# Shaping a minibinder against a bacterial ester cyclase

The target is a bacterial ester cyclase, possibly a single domain of the protein. The site combines a glycine-rich loop and its adjoining strand, a partly hydrophobic helix, and a proline-containing tail.

Target sequence: MERFTSEFLPTGDPALARKFISPDVVMHFGGGTQQGRDMYLGIVAANMKAFPDLKWTVEDMRAEGDTVAIRYTMTGTHEGPFAGVEATGRAIRAESMAFYRLAHGKIVEERAQLDMLSILQQMGAIPAP

Starting binder, 63 residues: MKRYLVTLRQPDGANPGKYYLVDMLAEFDENGRRVSVERSVRPDESDEPEPFFMVLKSVEELN

Modelled complex:
Amino acid sequence: MERFTSEFLPTGDPALARKFISPDVVMHFGGGTQQGRDMYLGIVAANMKAFPDLKWTVEDMRAEGDTVAIRYTMTGTHEGPFAGVEATGRAIRAESMAFYRLAHGKIVEERAQLDMLSILQQMGAIPAP
Amino acid sequence: MKRYLVTLRQPDGANPGKYYLVDMLAEFDENGRRVSVERSVRPDESDEPEPFFMVLKSVEELN
Repeated sequence: MERFTSEFLPTGDPALARKFISPDVVMHFGGGTQQGRDMYLGIVAANMKAFPDLKWTVEDMRAEGDTVAIRYTMTGTHEGPFAGVEATGRAIRAESMAFYRLAHGKIVEERAQLDMLSILQQMGAIPAP
Repeated sequence: MKRYLVTLRQPDGANPGKYYLVDMLAEFDENGRRVSVERSVRPDESDEPEPFFMVLKSVEELN
């Protein structure tokens, strides 16, 4: 998992995705399910277009059996469309937590939460009081 | 307190070409701090494609 967070997440490189991510990966984001390594790569690429300086900082990592849990701080500058919200130029900082299940050295399942309400507030998409 | 219903749209990976809506009922205090969130998911009857895999569809202020 350390190489996934240090090498793949900063780059979104498809060659690194083949190393760390199963072609049949299942992703659980925000109450729904996504499937496939191509979908995973597409999500990563879209996030990096929205935040070209996107950084995922590992704050905590725990492992038990075939499962790894990671707590991240996500930082970036909103310089491209995100969730249909056009670039605002605002810096954002949000927490995320993810559980990864591994098989044969590859991620086969991810359950993740990103604090979308906080991000939308920081972008001004949710009005401040 | 201010209450907002925030709706996001995401593709349904199990049914290509279909989408679901995520509703978040959020309450904020007078300082803008989040006090509570209630989340629910429902199918989106629209099949309009989106260029993004997650799109903010609406923010509705509730009383």

Nothing here comes from an assay: the structures and all effects on binding are a model's predictions. Each step makes replacements in the parent sequence, the best binder so far, and only a variant that ranks better is carried forward.

## The binder's strands and the target's tail

What happens if we change glutamate 30 to aspartate in a loop, and arginine 39 to serine in strand 3? The pair is predicted to be neutral, so the parent sequence stays. Either acid only grazes target Pro129. Serine gives up arginine's hydrogen bond to target Gln113, which suggests that this bond is dispensable here.

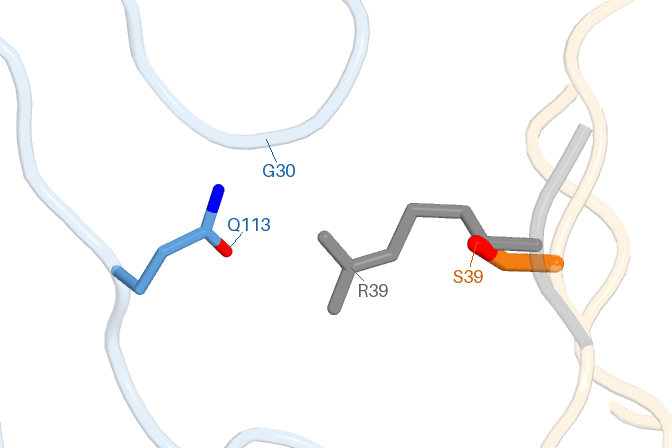
Arginine 39 to serine near target Gly30 and Gln113, with the old side chain gray, the new one orange and target residues blue. In every panel, a dashed line is a polar contact in that particular model; a bond that most other predictions lack is treated as absent in the text.

How about tyrosine 4 to leucine in strand 1, with alanine 14 to glycine in the following loop? The variant ranks better, and both are kept. Leu4 still rests on target Pro127, but loses tyrosine's hydrogen bond to that backbone and its packing with target Ile126. Position 14 remains peripheral. Binder Phe28 gains target Pro129 while other contacts lapse, so the contacts do not readily explain the gain.

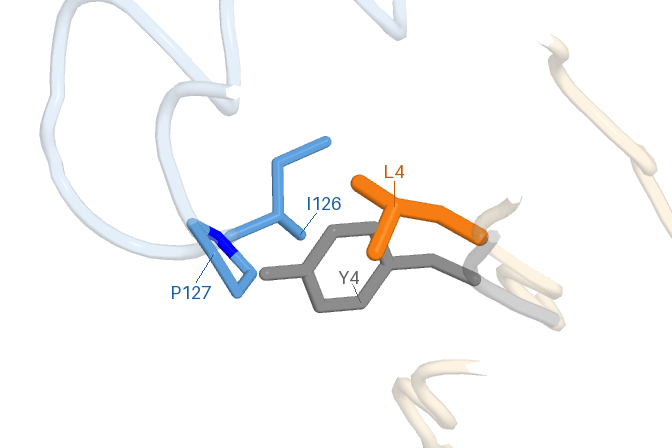
Tyrosine 4 to leucine beside target Ile126 and Pro127.

What does leucine 56 to tyrosine do in strand 4? It is predicted to be strongly deleterious. Leu56 pairs its backbone with target Ala83 and lies against target Leu120, whereas the variant cannot be placed reliably on the target. The larger ring may be hard to accommodate in this parent sequence.

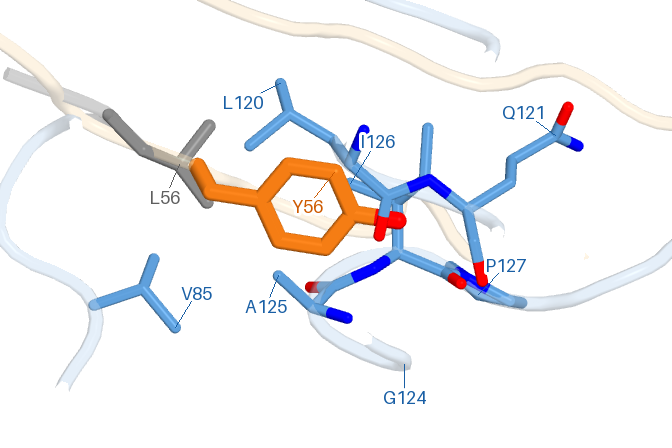
Leucine 56 to tyrosine, overlaid on the earlier pose, among target Val85, Leu120, Ala125 and Ile126.

## Loops at the interface

Suppose we change two loop residues, aspartate 12 to glutamine and phenylalanine 53 to asparagine? The predicted effect is negative. Phe53 nestles against target Phe29, Gln34 and Ile43, but the smaller, polar asparagine reaches only Ile43. Binder Phe52 also leaves target Pro81 and Gly84. Since position 12 hardly meets the target either way, losing the ring is the likelier cause, though this step does not isolate it.

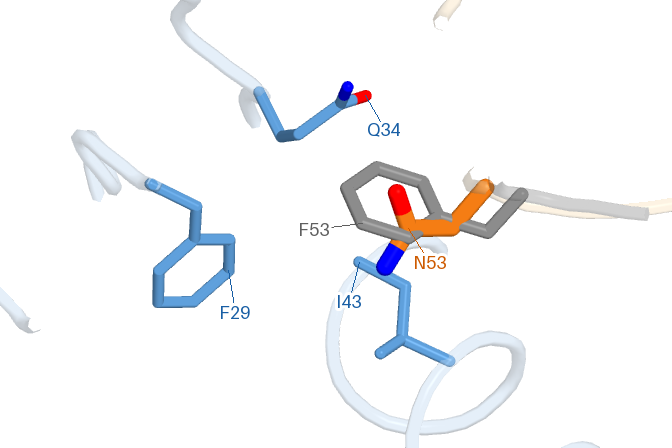
Phenylalanine 53 to asparagine near target Phe29, Gln34 and Ile43.

And arginine 34 to methionine in a loop, with glutamate 61 to isoleucine in strand 4? This is a far poorer predicted binder. Arg34 forms a salt bridge with target Asp115, and Glu61 leans on target Pro127. Uncharged methionine cannot supply that bridge, but the variant's placement is too uncertain to show which replacement matters.

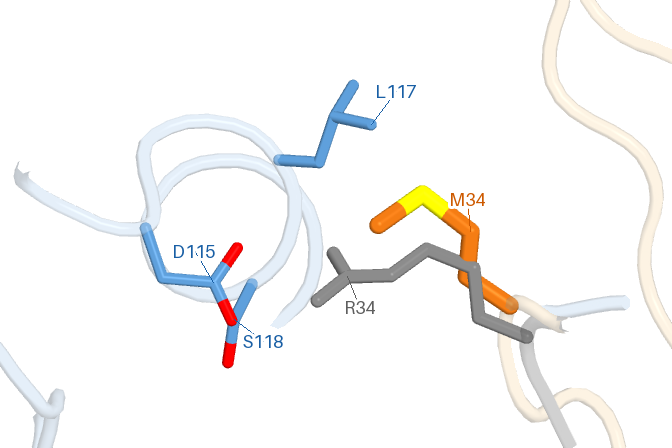
Arginine 34 to methionine, overlaid on the earlier pose, near target Asp115, Leu117 and Ser118.

## The target's helix and glycine-rich loop

What follows from phenylalanine 28 to tyrosine in strand 2? It is predicted to be beneficial and enters the parent sequence. The ring stays against target Pro129, while packing with target Gln121 becomes a hydrogen bond. Binder Leu56 also gains target Ala125 and Ile126. The only chemical difference is a hydroxyl, which plausibly suits the glutamine's polar amide.

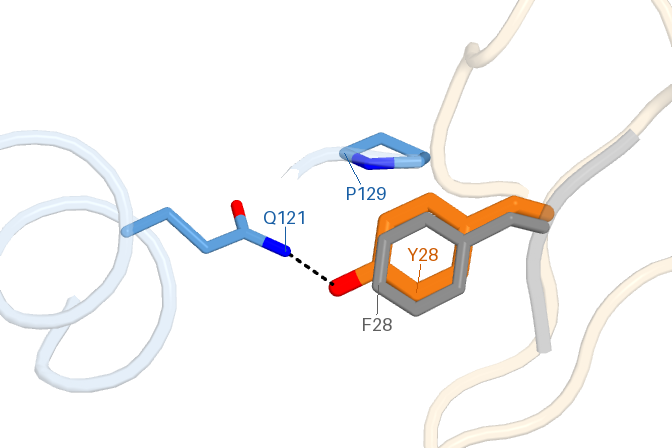
Phenylalanine 28 to tyrosine beside target Gln121 and Pro129.

Where does glutamine 10 to tyrosine in strand 1, together with tyrosine 28 to methionine, leave us? The variant ranks far worse. Tyr10 packs against target Gly30, in a loop that glutamine only brushes. Met28, however, loses both the bond to target Gln121 and the contact with target Pro129, which may outweigh that gain.

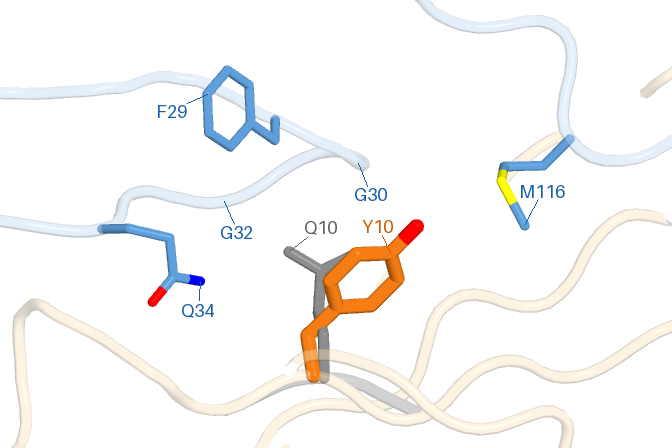
Glutamine 10 to tyrosine near target Phe29, Gly30 and Gly32.

What would you expect of proline 11 to histidine in strand 1 and tyrosine 20 to asparagine in strand 2? The predicted effect is positive, and both carry forward. His11 retains the backbone hydrogen bond to target Gln34 and adds a side-chain bond. Asn20 trades packing on target Gly32 for a bond to the backbone of target Gly31, and binder Gly14 now bonds to target Thr33. Glycines leave their backbone accessible, so polar partners probably suit this stretch, though neither replacement can take sole credit.

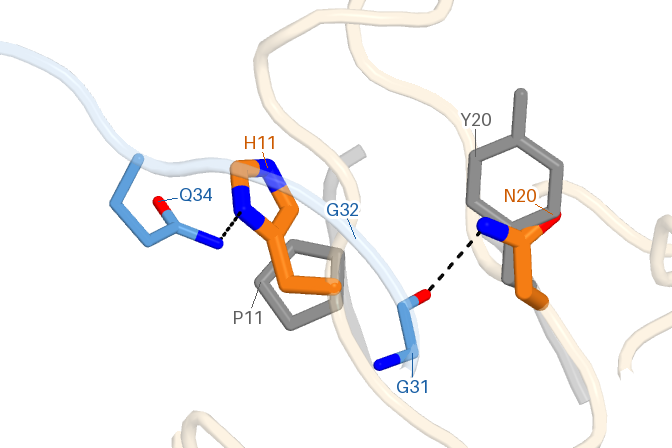
Proline 11 to histidine and tyrosine 20 to asparagine, with target Gly31, Gly32 and Gln34.

How does the binder fare with glycine 32 to valine and arginine 34 to isoleucine, both in one loop? The pair is predicted to be severely damaging. Val32 settles against the target's tail, and Ile34 against target Leu117 and Gln121. Yet the salt bridge to target Asp115 disappears, as does binder Tyr28's hold on target Gln121 and Pro129. Added hydrophobic packing seems a poor exchange for those interactions.

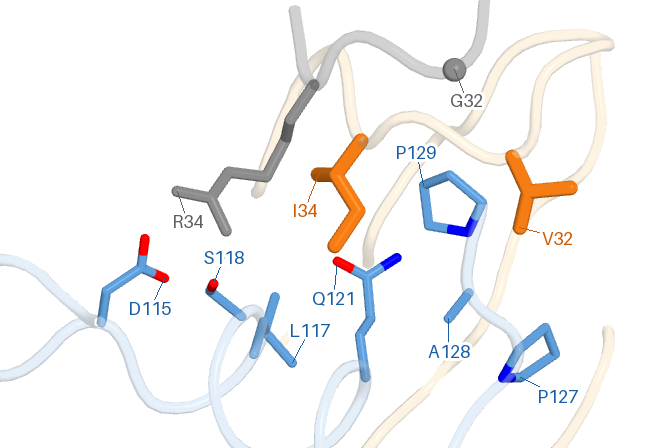
Glycine 32 to valine and arginine 34 to isoleucine, with target Asp115, Leu117, Gln121 and Pro127 through Pro129.

## Across the binder's sheet

What about arginine 39 to glutamine, with glutamate 50 to aspartate in a loop? The predicted effect is strongly negative. Gln39 lacks the bond to target Gln113, and neither acid at position 50 makes lasting contact. Binder Phe52 shifts from target Pro81 and Gly84 to target Met39 and Gly42, so a rearranged loop may contribute.

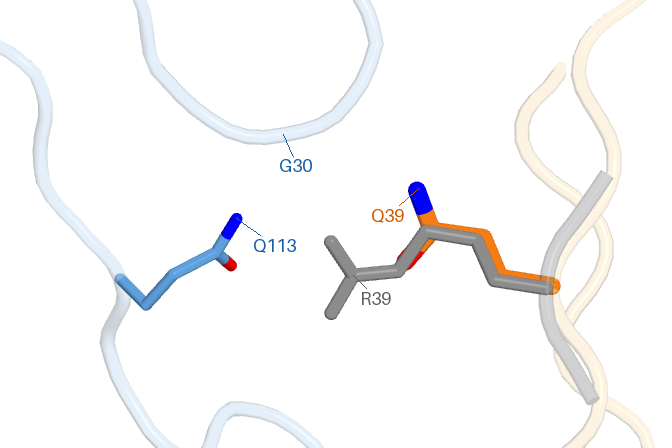
Arginine 39 to glutamine near target Gly30 and Gln113.

How does alanine 26 to glutamate in strand 2 combine with arginine 39 to histidine? Together they rank much worse. Glu26 presses on target Leu117, which alanine scarcely reaches, and His39 only skims target Gln113. Binder Leu8, His11 and Gly14 lose contacts too. Placing a charge against a hydrophobic side chain could be part of the cost.

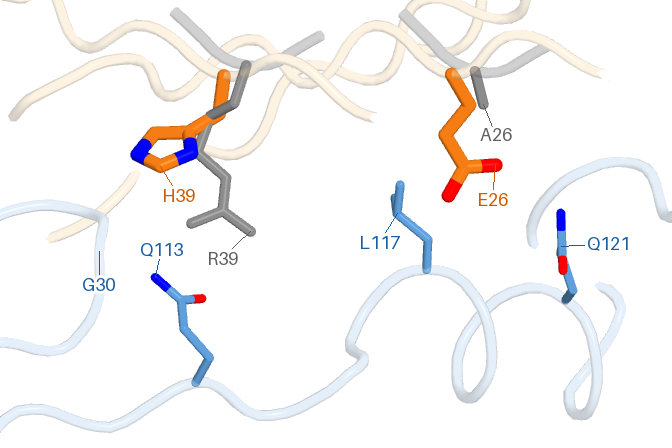
Arginine 39 to histidine and alanine 26 to glutamate, with target Gly30, Gln113, Leu117 and Gln121.

What if strand 4 takes methionine 54 to leucine and glutamate 61 to aspartate? The result is a much poorer predicted binder. Met54 and Glu61 lie against target Met116 and Pro127, respectively, and the variant has no dependable placement. Leucine's branching or aspartate's shorter reach might spoil the fit, but we cannot tell which.

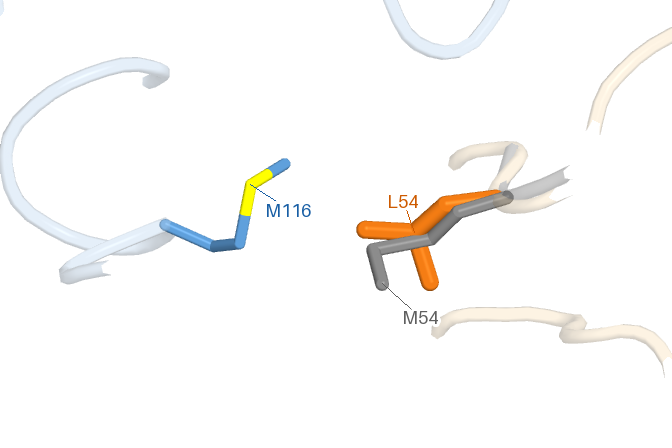
Methionine 54 to leucine, overlaid on the earlier pose, beside target Met116.

What comes of tyrosine 28 to serine plus glycine 32 to glutamine? They are predicted to be highly deleterious. Both new residues touch target Pro129, but the short serine does not bond to target Gln121. Binder Arg34 takes up that partner, while binder Leu8, His11 and Gly14 lose contacts. Tyr28 may help seat the wider interface, although the loop's glycine could matter too.

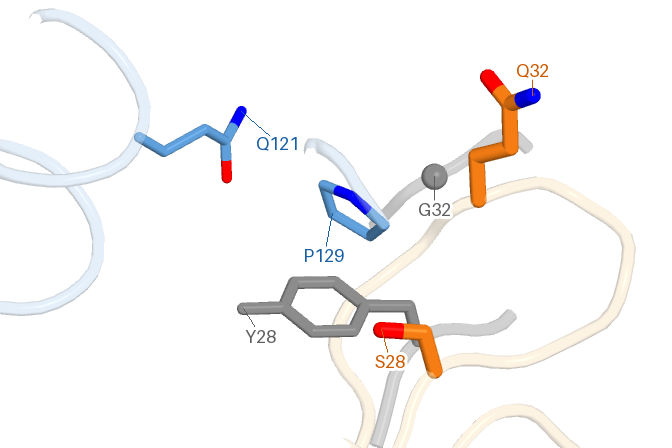
Tyrosine 28 to serine and glycine 32 to glutamine beside target Gln121 and Pro129.

And if arginine 39 to glutamine accompanies valine 55 to threonine in strand 4? This ranks far worse. Threonine keeps valine's contact with target Ala83, and Gln39 gives up the bond to target Gln113. Since losing that bond is tolerated in the serine variant, the contacts leave so large a drop unexplained.

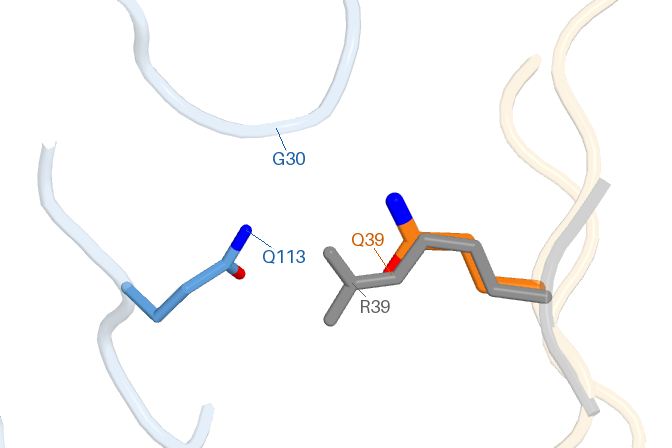
Arginine 39 to glutamine, shown with target Gly30 and Gln113.

What do we get from arginine 39 to glutamine with leucine 56 to tyrosine? The pair is predicted to be advantageous, and both join the parent sequence. Gln39 makes only glancing contact. Tyr56 preserves leucine's backbone pairing and hydrophobic contacts, adds target Val85, and hydrogen bonds to the backbone of target Ala125. That fit plausibly helps, yet the same tyrosine ranks far worse in the earlier step. Binder positions 11, 20, 28 and 39 differ between those variants, so its value appears to depend on context.

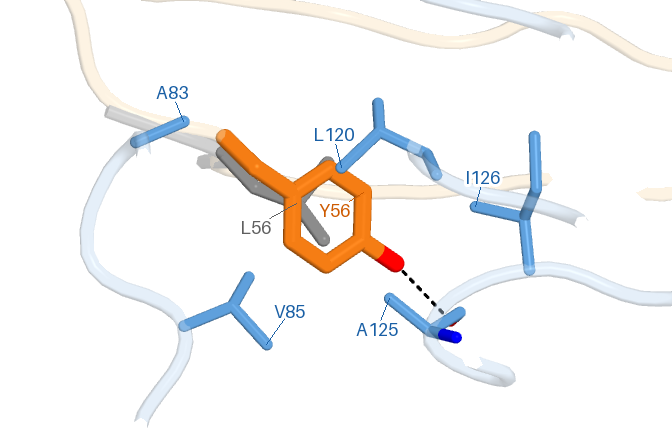
Leucine 56 to tyrosine among target Ala83, Val85, Leu120, Ala125 and Ile126.

How about valine 6 to methionine in strand 1, with glycine 14 to valine? The predicted effect is sharply negative. Val6 sits against target Leu117 and Ile126, and Gly14's backbone bonds to target Thr33. The variant's position on the target is unresolved, so crowding at position 6 and a stiffened loop are only possible explanations.

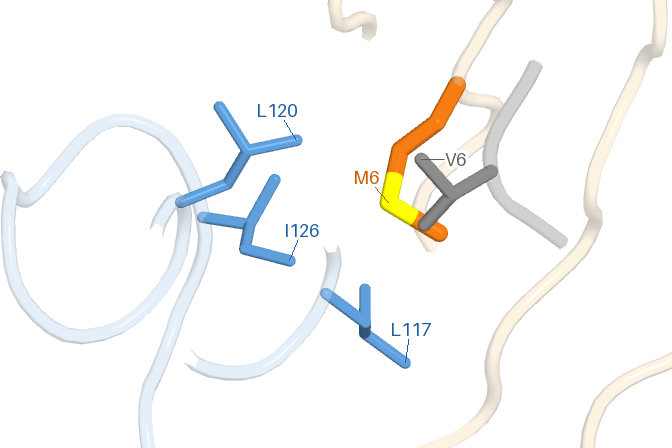
Valine 6 to methionine, overlaid on the earlier pose, near target Leu117, Leu120 and Ile126.

## The whole interface

The best design comes from the step that pairs Gln39 with Tyr56, and it also inherits Leu4, His11, Gly14, Asn20 and Tyr28. It is a far better predicted binder than the start, with a confidently modelled interface.

Final sequence: MKRLLVTLRQHDGGNPGKYNLVDMLAEYDENGRRVSVEQSVRPDESDEPEPFFMVYKSVEELN

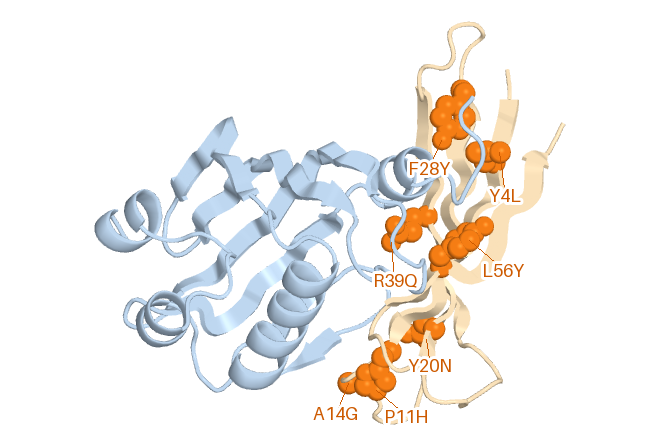
The final complex, with the target pale blue, the binder pale orange and side chains that differ from the start as orange spheres.

So what does this target want? Along its Gly31 to Gln34 stretch, the predictions favor hydrogen-bonding partners: binder Gln10, His11 and Asn20, and the backbones of Gly13 and Gly14. Against its helix they favor a hydrophobic face, supplied by binder Val6, Leu8, Met24, Val37 and Met54, though several of these are never varied. Beside that face, they prefer binder Arg34 for target Asp115, binder Tyr28 for target Gln121, and binder Phe53 against target Phe29 and Ile43. Binder Tyr56 and Gln39 are favored only together among the variants tried.

The predictions argue against exchanging the salt bridge for hydrophobic bulk or removing the rings at binder positions 28 and 53. They also caution against charge at 26, larger residues at 6 and 14, and even conservative changes at 54 and 61. These warnings all come from paired replacements, so they apply most firmly to the combinations tried.